# Tuning an antibody against a UPF0102 protein

The target was UPF0102 protein DCF87_07075 from Verrucomicrobiota, possibly just one domain of it: MNGGKLFLSFLNYCRAFLAELFFGKDLSTNDLRGKFGEKLAKRFLRKKGYSFLEKNWRCQKNRRLEIDLIFKDGEILVFVEVRSRSSKSLVSGYDSINRKKLNILKRAFNSYLRANSRQFPNYRFDIVEIDLPSEKYLKPSIYHHENIAIF

The starting binder was an antibody Fv with a heavy chain (HC) and a light chain (LC): VH: QVQLVQSGAEVKKPGASVKVSCKASGYTFTVYNIHWVRQAPGQGLEWMGTINPYDGDTNYAQKFQGRVSMTRDTSTSTVYMELSSLRYEDTAVYYCARDLDTLLTLLLGDFFGTLAYWGQGTLVTVSS VL: QSVLTQPASVSGSPGQSITISCTGTSSDVRGLNFVSWYQQHPGKAPKLMIYEADDRASGVSSRFSGSKSGNTASLTISGLQAEDEADYYCFSTLSRNNSVFGGGTKLTVL

Co-folded model of the target and the binder:
């Protein structure tokens, strides 16, 4: 049983990968972490068997209205918000999104639905929260919160 | 610039072994898997296996189990593929290719590969 | 053993759109979510075009797109150009030690 040895090897691997990914850049840079987290979330949902439709959708008339990822779970349209986990330990995706952001998301989802409602009669909102490896927490954590009340 | 430079062409007799090298540069060698792919003349691409240069872990295609050995030397940023008990049908161009997103694969417990950067290829000819 | 089936050849005229299919079995549905597509010109190493079914590799023209439905992945080339004439391969890891290329499709631009 190589549990402890495997963990140390995985830590060093994650450090080498993060160094490569950020190559001389500040590891606290939110844009780079956000892009990596989005790639991880997309692959995670594909592994769950969801069908990918598109990423970074923006409303043509209001470019502030943005949806991170759009999937199908069978015939159900799934809007996905990808978030970095906050510094405090949160267990609810709904509670971890501020009210202003939630209103913007609701408007974005409704804008998408108006353009596509006859294609997608059933839909939901999911949140994928990701804690990337760090010096304190060496293994990534992915939290998938399905069917968050927003509509 | 990611670059993979392979050793030169080889001519071998049936029953011999061949060892092809692939020297990597332009990135952190240990964080991406290296795959080996071959292509016989006039034929399609055939995946042979992969090596993780960090710890030397390997996965081989069933067809090559027992005949293929993949190793690496982290001090020279070089991987090696050795194919033994050569047959006439092993005549092919052998490519090394770097994986795109090895960490993403490992973080999810996956084994999917994507062959993002390719070496120039090494022709191995097996003839008497 | 698992195989990925591609048509042996496809053809199109400049400016047309063409689609190359890559079909697995019903047990390959999840693996094909991670299919990648490679272009190979004669005498050259393959080049990654599409990965994870529909993500375009860096520097690849937006004329190339990928999609997947069930156990069939597709590569679509719009606005066909003479330089697109090449062999095209799909690739996926279908099980732990079973990564496989499709048989390849020769694209001819008429």
């Amino acid at each position: 049983m190589n549990g402890g040895k495997l963990f140390l090897s995985f830590l060093n691997y994650c450090r080498a990968f993060l160094a490569e990914l950020f190559f001389g850049k500040d590891l606290s840079t939110n844009d780079l972490r956000g892009k990596f987290g989005e790639k991880l979330a997309k692959r995670f949902l594909r592994k769950k068997g969801y069908s990918f439709l598109e990423k970074n959708w923006r409303c043509q008339k209001n470019r502030r209205l943005e949806i991170d990822l759009i999937f199908k779970d069978g015939e159900i349209l799934v809007f996905v918000e990808v978030r970095s986990r906050s510094s405090k330990s949160l267990v609810s995706g709904y509670d971890s999104i501020n009210r202003k952001k939630l209103n913007i998301l609701k408007r974005a989802f409704n804008s998408y639905l108006r353009a596509n409602s006859r294609q997608f009669p059933n839909y939901r909102f999911d949140i994928v929260e990701i804690d990337l490896p760090s010096e304190k927490y060496l293994k990534p954590s992915i939290y998938h919160h399905e069917n968050i009340a927003i509509f | 610039q990611v670059q993979l430079v392979q050793s030169g062409a080889e001519v071998k007799k049936p029953g011999a072994s061949v060892k092809v090298s692939c020297k990597a540069s332009g990135y952190t060698f240990t964080v991406y898997n290296i795959h080996w792919v071959r292509q016989a003349p006039g034929q399609g691409l055939e995946w042979m296996g992969t090596i993780n240069p960090y710890d030397g872990d390997t996965n081989y295609a069933q067809k090559f189990q027992g005949r293929v050995s993949m190793t690496r030397d982290t001090s020279t940023s070089t991987v090696y593929m050795e194919l033994s008990s050569l047959r006439y049908e092993d005549t092919a161009v052998y490519y090394c290719a770097r994986d795109l997103d090895t960490l993403l694969t490992l973080l999810l417990g996956d084994f999917f590969g994507t062959l993002a950067y390719w070496g120039q290829g090494t022709l191995v000819t097996v003839s008497s | 053993q698992s195989v990925l089936t591609q048509p042996a050849s496809v053809s199109g005229s400049p400016g047309q759109s063409i689609t190359i299919s890559c079909t697995g079995t019903s047990s390959d549905v999840r693996g094909l979510n991670f299919v990648s597509w490679y272009q190979q010109h004669p005498g050259k190493a393959p080049k990654l075009m599409i990965y994870e079914a529909d993500d375009r590799a860096s520097g690849v023209s937006s004329r190339f797109s990928g999609s997947k439905s069930g156990n069939t992945a597709s590569l679509t080339i719009s606005g066909l150009q003479a330089e697109d004439e090449a062999d095209y391969y799909c690739f996926s890891t279908l099980s732990r030690n079973n990564s496989v290329f499709g048989g390849g499709t020769k694209l001819t631009v008429l």

Numbering runs sequentially along each chain, and residues without an HC or LC label belong to the target. All structures here were computed, and every verdict reflects a prediction rather than a measured affinity.

The site was mostly helical. Leucines in the heavy chain's CDR-H3 loop covered a hydrophobic patch including F10, F17, F36, L40 and F44, while CDR-H1 and CDR-H2 reached toward Y13. The light chain faced a basic stretch formed by K42, R43, R46 and K47. Each mutant was built on the working design, the best one so far, and compared with it.

## 1. HC L108V

HC L108, in CDR-H3, rested against L40, R43 and F44, and its backbone hydrogen-bonded to K47. With valine there, the predicted strength of binding shrank, and the mutation was dropped.

The mutant could not be placed on the target with confidence. Valine is shorter and branches closer to the backbone, so it may have fitted the patch less well.

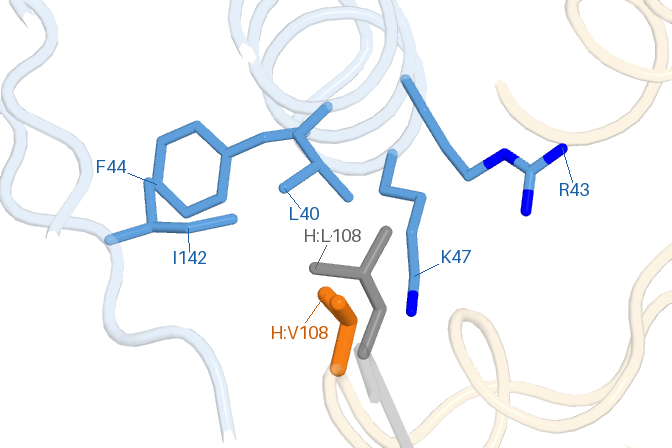
HC L108V near L40, R43, F44 and K47, with the old side chain gray, the new one orange and target residues blue. Dashes in these pictures mark polar contacts in a single prediction; the text goes by what most predictions agree on, which may be fewer bonds.

## 2. HC T105F

HC T105, also in CDR-H3, made a hydrogen bond to R43. The binder bearing phenylalanine was predicted to stick less well than the starting design, which stayed in place.

No reliable binding pose emerged. Trading a small hydroxyl-bearing side chain for a large ring probably removed a partner for R43 and may have crowded the loop.

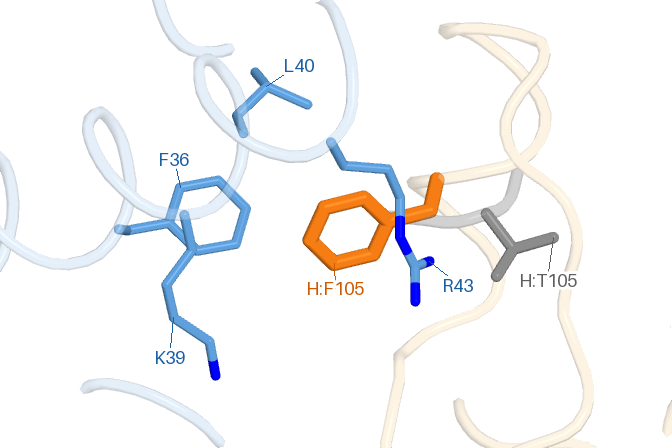
HC T105F near F36, K39, L40 and R43, with the mutant laid onto the earlier design's pose.

## 3. HC N52F

HC N52, in CDR-H2, only grazed Y13. As I read the prediction, phenylalanine was a non-event for binding, and it was not kept.

The ring found no lasting partner. Contacts with S9, A16 and E20 slipped away elsewhere, apparently at little cost.

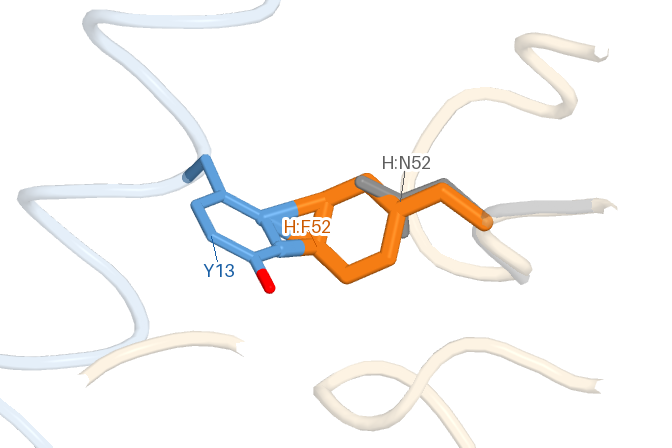
HC N52F beside Y13, with the old binder laid onto the new pose.

## 4. LC E52D

LC E52, in CDR-L2, lay against R43, formed salt bridges with R43 and R46, and hydrogen-bonded to R46 through its backbone. What aspartate did, basically, was boost predicted binding, and the mutant became the working design.

The shorter acid kept the salt bridges and backbone bond but no longer packed against R43. Negative charge suits these arginines, though the contacts did not explain the gain.

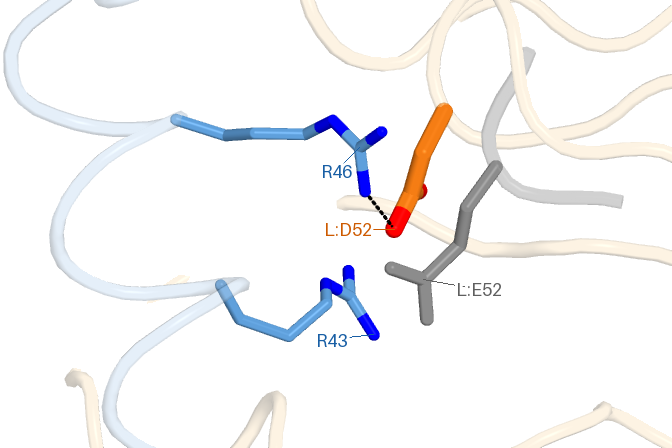
LC E52D with R43 and R46.

## 5. LC D54N

Further along CDR-L2, LC D54 formed a salt bridge with R46 and leaned on F52. Asparagine versus the working design: stronger, by prediction. This mutation was carried forward too.

LC N54 hydrogen-bonded to R46 and to the backbone of F52, while HC Y32 lost touch with E20. An amide can donate a hydrogen bond, which a charged aspartate cannot, so it probably suited the target's backbone better. It may also have eased repulsion between the acids at LC 52 and LC 55 and this position.

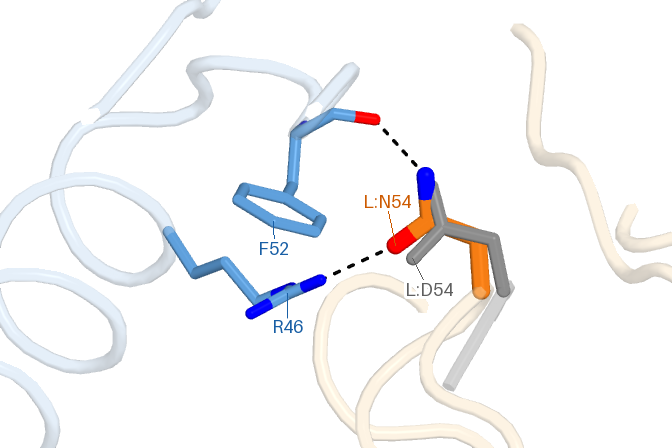
LC D54N with R46 and F52.

## 6. LC F34D

LC F34, in CDR-L1, nestled against R43, R46 and K47. For the aspartate mutant, computed binding strength fell sharply, and the phenylalanine stayed.

LC D34 made no stable contact, and HC V31 came away from Y13. An acid looks natural among basic residues, but arginine and lysine also have long hydrocarbon stems. The ring had probably been covering those, a job a short, charged side chain does poorly.

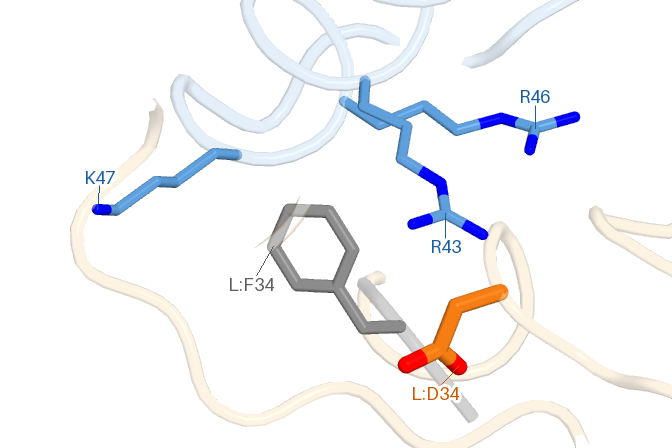
LC F34D near R43, R46 and K47.

## 7. HC L108W

This mutant put tryptophan in place of the CDR-H3 leucine that touched L40, R43, F44 and K47. It was predicted to stick far less well than the working design and was discarded.

The binder shifted, with HC W108 lying against F36, L40 and P140. HC D101 gained a salt bridge to R43, but HC L103 left F17 and F36, and HC L104 left K39. Taken with valine, this suggested a space matched to leucine's size and shape.

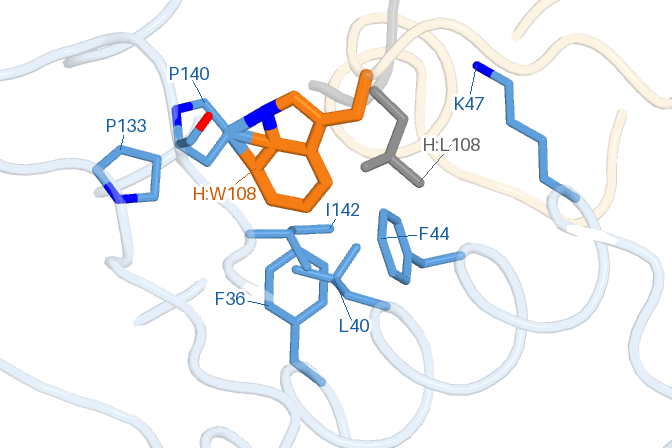
HC L108W among F36, L40, F44, K47 and P140.

## 8. LC F34G

Glycine removed the LC F34 side chain, which lay across R43, R46 and K47. To my eye, the prediction showed a heavy loss for binding, so the working design stood.

The mutant had no dependable pose. Like aspartate, glycine offers no broad nonpolar surface, which supported the idea that packing mattered here. It may also have loosened the loop.

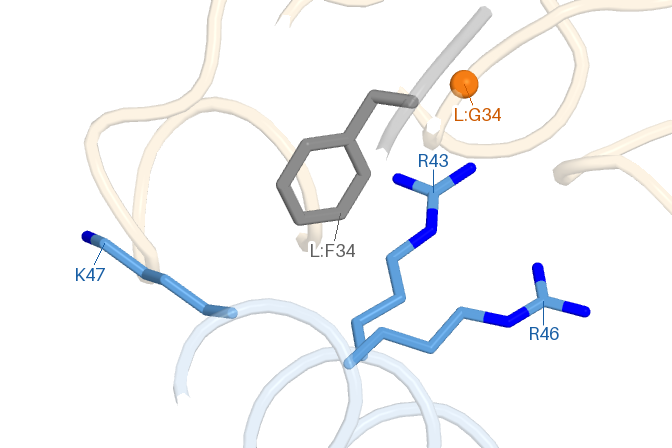
LC F34G near R43, R46 and K47.

## 9. HC T30Y

HC T30, in CDR-H1, just brushed Y13. Tyrosine essentially left predicted binding as it was, and was not adopted.

The new ring settled against Y13 and A16. HC Y32 regained E20, while HC D101 picked up F17 and a salt bridge to R43. These additions brought no clear benefit, perhaps because the mutation sat at the rim of the site.

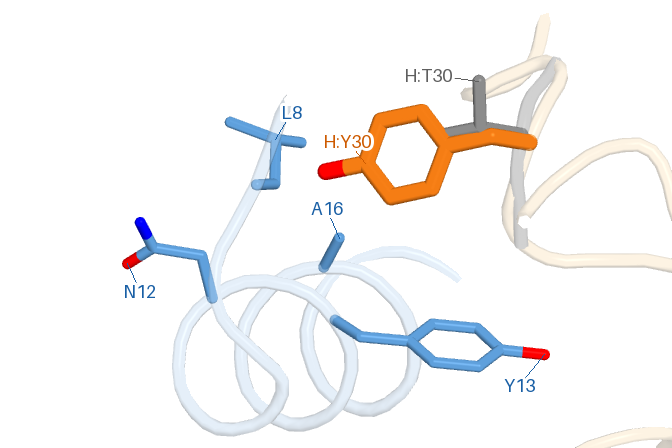
HC T30Y near N12, Y13 and A16, with the old binder laid onto the new pose.

## 10. LC D52E

This mutation restored the original glutamate, now alongside LC N54. LC D52 had a salt bridge to R43, and met R46 through packing and its own backbone hydrogen bond. Set against the working design, the mutant was predicted to be stronger, and it took over.

LC E52 kept those contacts and added a salt bridge to R46. LC R30 reached K47, LC N33 packed against R46, and the framework residue LC K68 hydrogen-bonded to S51.

Aspartate had won beside LC D54, yet glutamate won beside LC N54. Its extra reach may have mattered more once the neighboring acid no longer paired with R46, though variation between predictions could also have contributed.

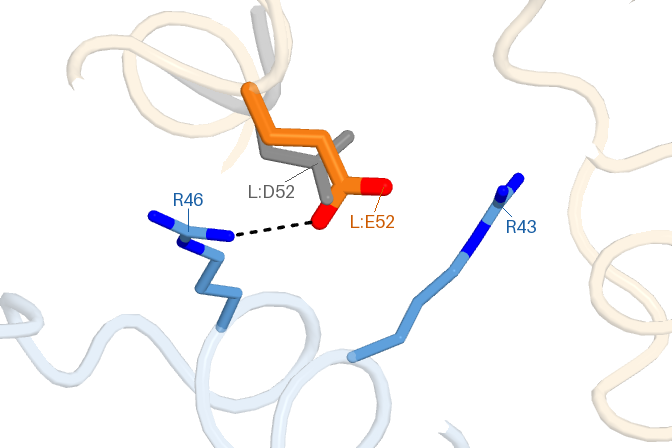
LC D52E with R43 and R46.

## 11. HC N52F

Phenylalanine was tried again at HC N52, which by now had no consistent contact with the target. This time the modelled strength of binding shrank, and the asparagine remained.

The ring packed against Y13 and HC D101 bridged to R43, but HC L108 lost F44. Added bulk may have nudged CDR-H3 in this background. In neither attempt did the ring help.

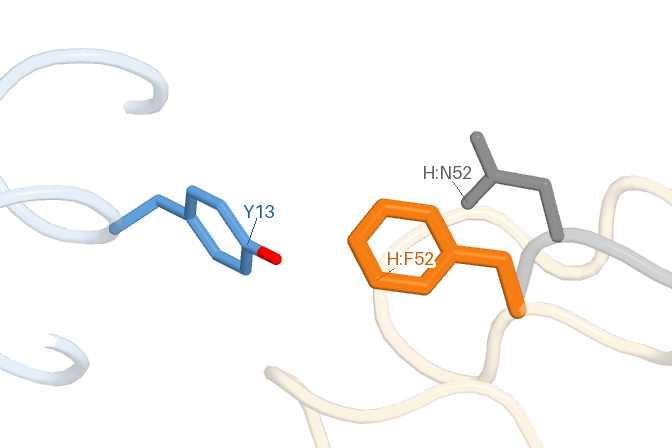
HC N52F beside Y13.

## 12. LC F34L

Leucine was next to replace LC F34 against R43, R46 and K47. The binder bearing it was expected to stick less well than the working design, and it was set aside.

LC L34 touched the same residues, but LC R30 lost K47, and LC N33 gave up R46 for a hydrogen bond to the K47 backbone. The penalty was milder than with aspartate or glycine. Nonpolar bulk seemed to do part of the job, with a flat ring likely adding broader coverage and cation–π attraction.

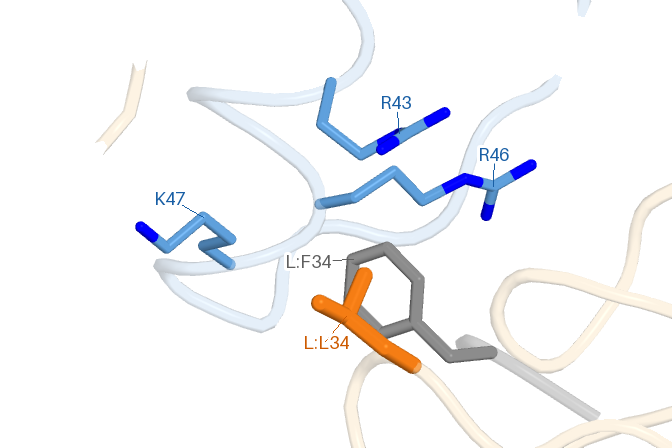
LC F34L against R43, R46 and K47.

## 13. HC D101Q

HC D101, in CDR-H3, rested on F17. The way I see it, glutamine made no real difference to predicted binding, and it was not retained.

HC Q101 only skimmed F17 and R43, while HC Y54 gained a hydrogen bond to S9. The aspartate's salt bridges had come and gone across designs, so its charge was probably dispensable.

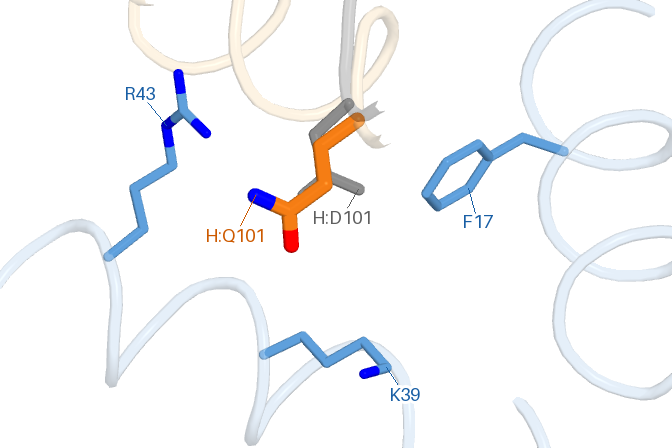
HC D101Q near F17, K39 and R43.

## 14. HC Y32M

HC Y32, in CDR-H1, lay against F17 and E20. The effect of methionine was to reduce computed binding, so tyrosine stayed.

HC M32 kept F17 but not E20, and the light chain lost its LC R30–K47 and LC K68–S51 contacts. Since the E20 contact had vanished earlier in a mutant that improved, the rigid ring's support for the overall pose may have mattered more.

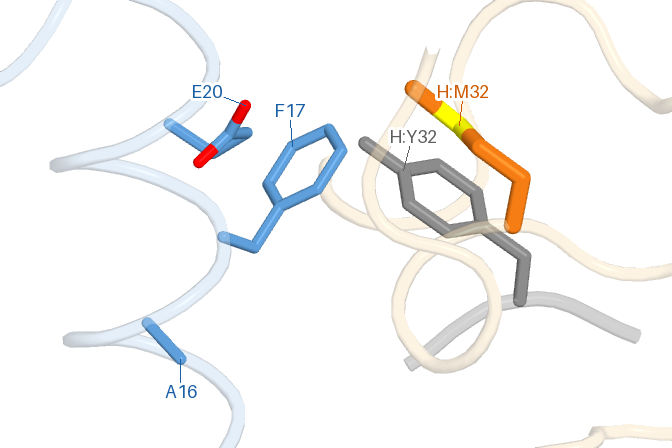
HC Y32M near A16, F17 and E20.

## 15. LC G31R

LC G31, in CDR-L1, had no regular contact with the target. Arginine versus the working design: about equivalent in the prediction, so it was passed over.

The long side chain did not engage either, and was probably too far from the basic stretch for its charge to matter.

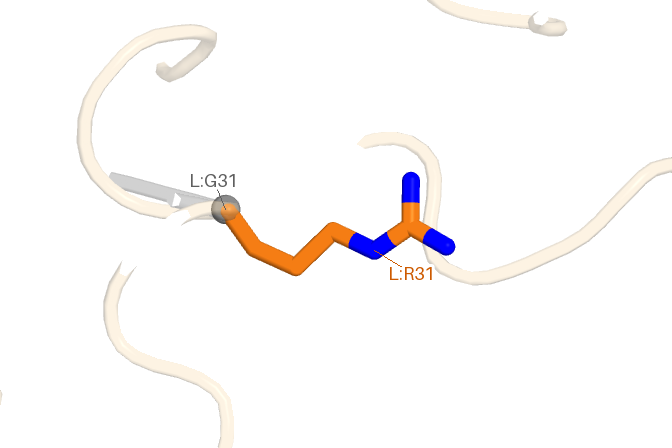
LC G31R, with no target residue close enough to draw.

## 16. HC D57N

HC D57, in CDR-H2, also sat clear of the target. For the asparagine mutant, predicted binding strength held steady, and the working design was unchanged.

HC N57 remained out of contact, although HC T28 came to rest on E20. Unlike the same swap at LC 54, this one had no apparent partner for the new amide.

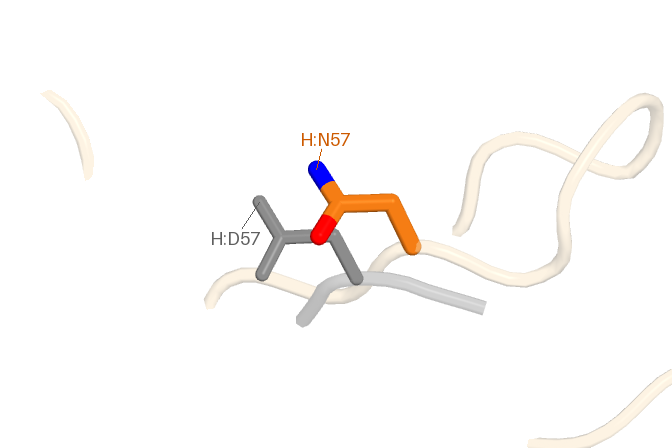
HC D57N, with no target residue near enough to show.

## 17. HC L104W

HC L104, in CDR-H3, was tucked against F36, K39, L40 and R43. With tryptophan, the binder was predicted to stick much less well than the working design, and the mutation was rejected.

HC W104 kept those partners and added F17 and L21, while HC D101 bridged to R43. However, HC L103 lost F36, HC V31 lost Y13, and the HC T105 hydrogen bond to R43 broke. The large ring probably won its extra surface by displacing its neighbors.

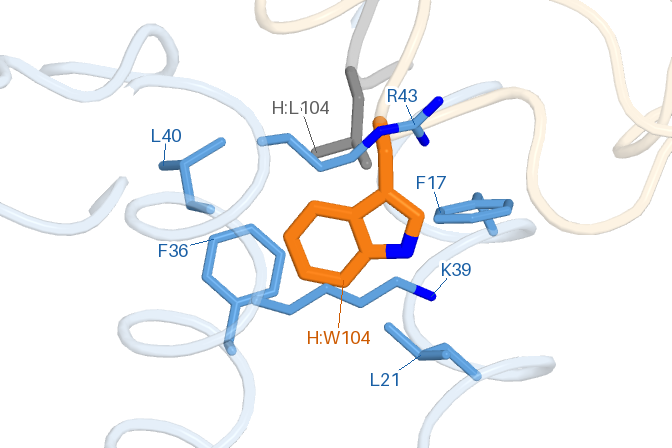
HC L104W among F17, L21, F36, K39, L40 and R43.

## The final design

The best design overall was mutant 10: VH: QVQLVQSGAEVKKPGASVKVSCKASGYTFTVYNIHWVRQAPGQGLEWMGTINPYDGDTNYAQKFQGRVSMTRDTSTSTVYMELSSLRYEDTAVYYCARDLDTLLTLLLGDFFGTLAYWGQGTLVTVSS VL: QSVLTQPASVSGSPGQSITISCTGTSSDVRGLNFVSWYQQHPGKAPKLMIYEANDRASGVSSRFSGSKSGNTASLTISGLQAEDEADYYCFSTLSRNNSVFGGGTKLTVL

Because LC 52 had returned to glutamate, it differed from the start only by LC D54N. It was predicted to bind far better than the starting antibody, with moderate confidence in the modelled interface.

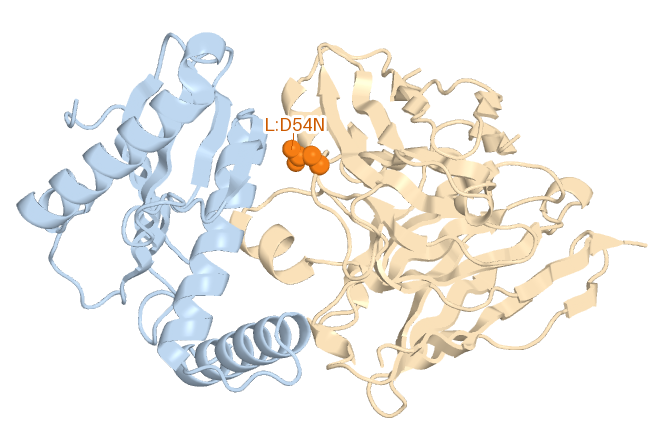
The final complex, with the target pale blue, the binder pale orange and the side chain that differs from the start as orange spheres.

## What this target wants

On the hydrophobic patch, the predictions favored leucine at HC 104 and HC 108, flanked by the untested HC L103 and HC L107. They also favored small, polar HC T105 beside R43 and aromatic HC Y32 against F17.

Along the basic stretch, they favored a ring at LC 34 to cover R43, R46 and K47, and a neutral amide at LC 54 to hydrogen-bond with R46 and the F52 backbone. With that amide present, glutamate was the preferred acid at LC 52, while LC D55 paired with K42 and R46.

The predictions argued against large rings at HC 104, 105 or 108, shortening HC L108, and giving up the rings at LC 34 or HC 32. Mutations at the rim brought no gain. Above all, they favored a close fit over extra bulk or negative charge.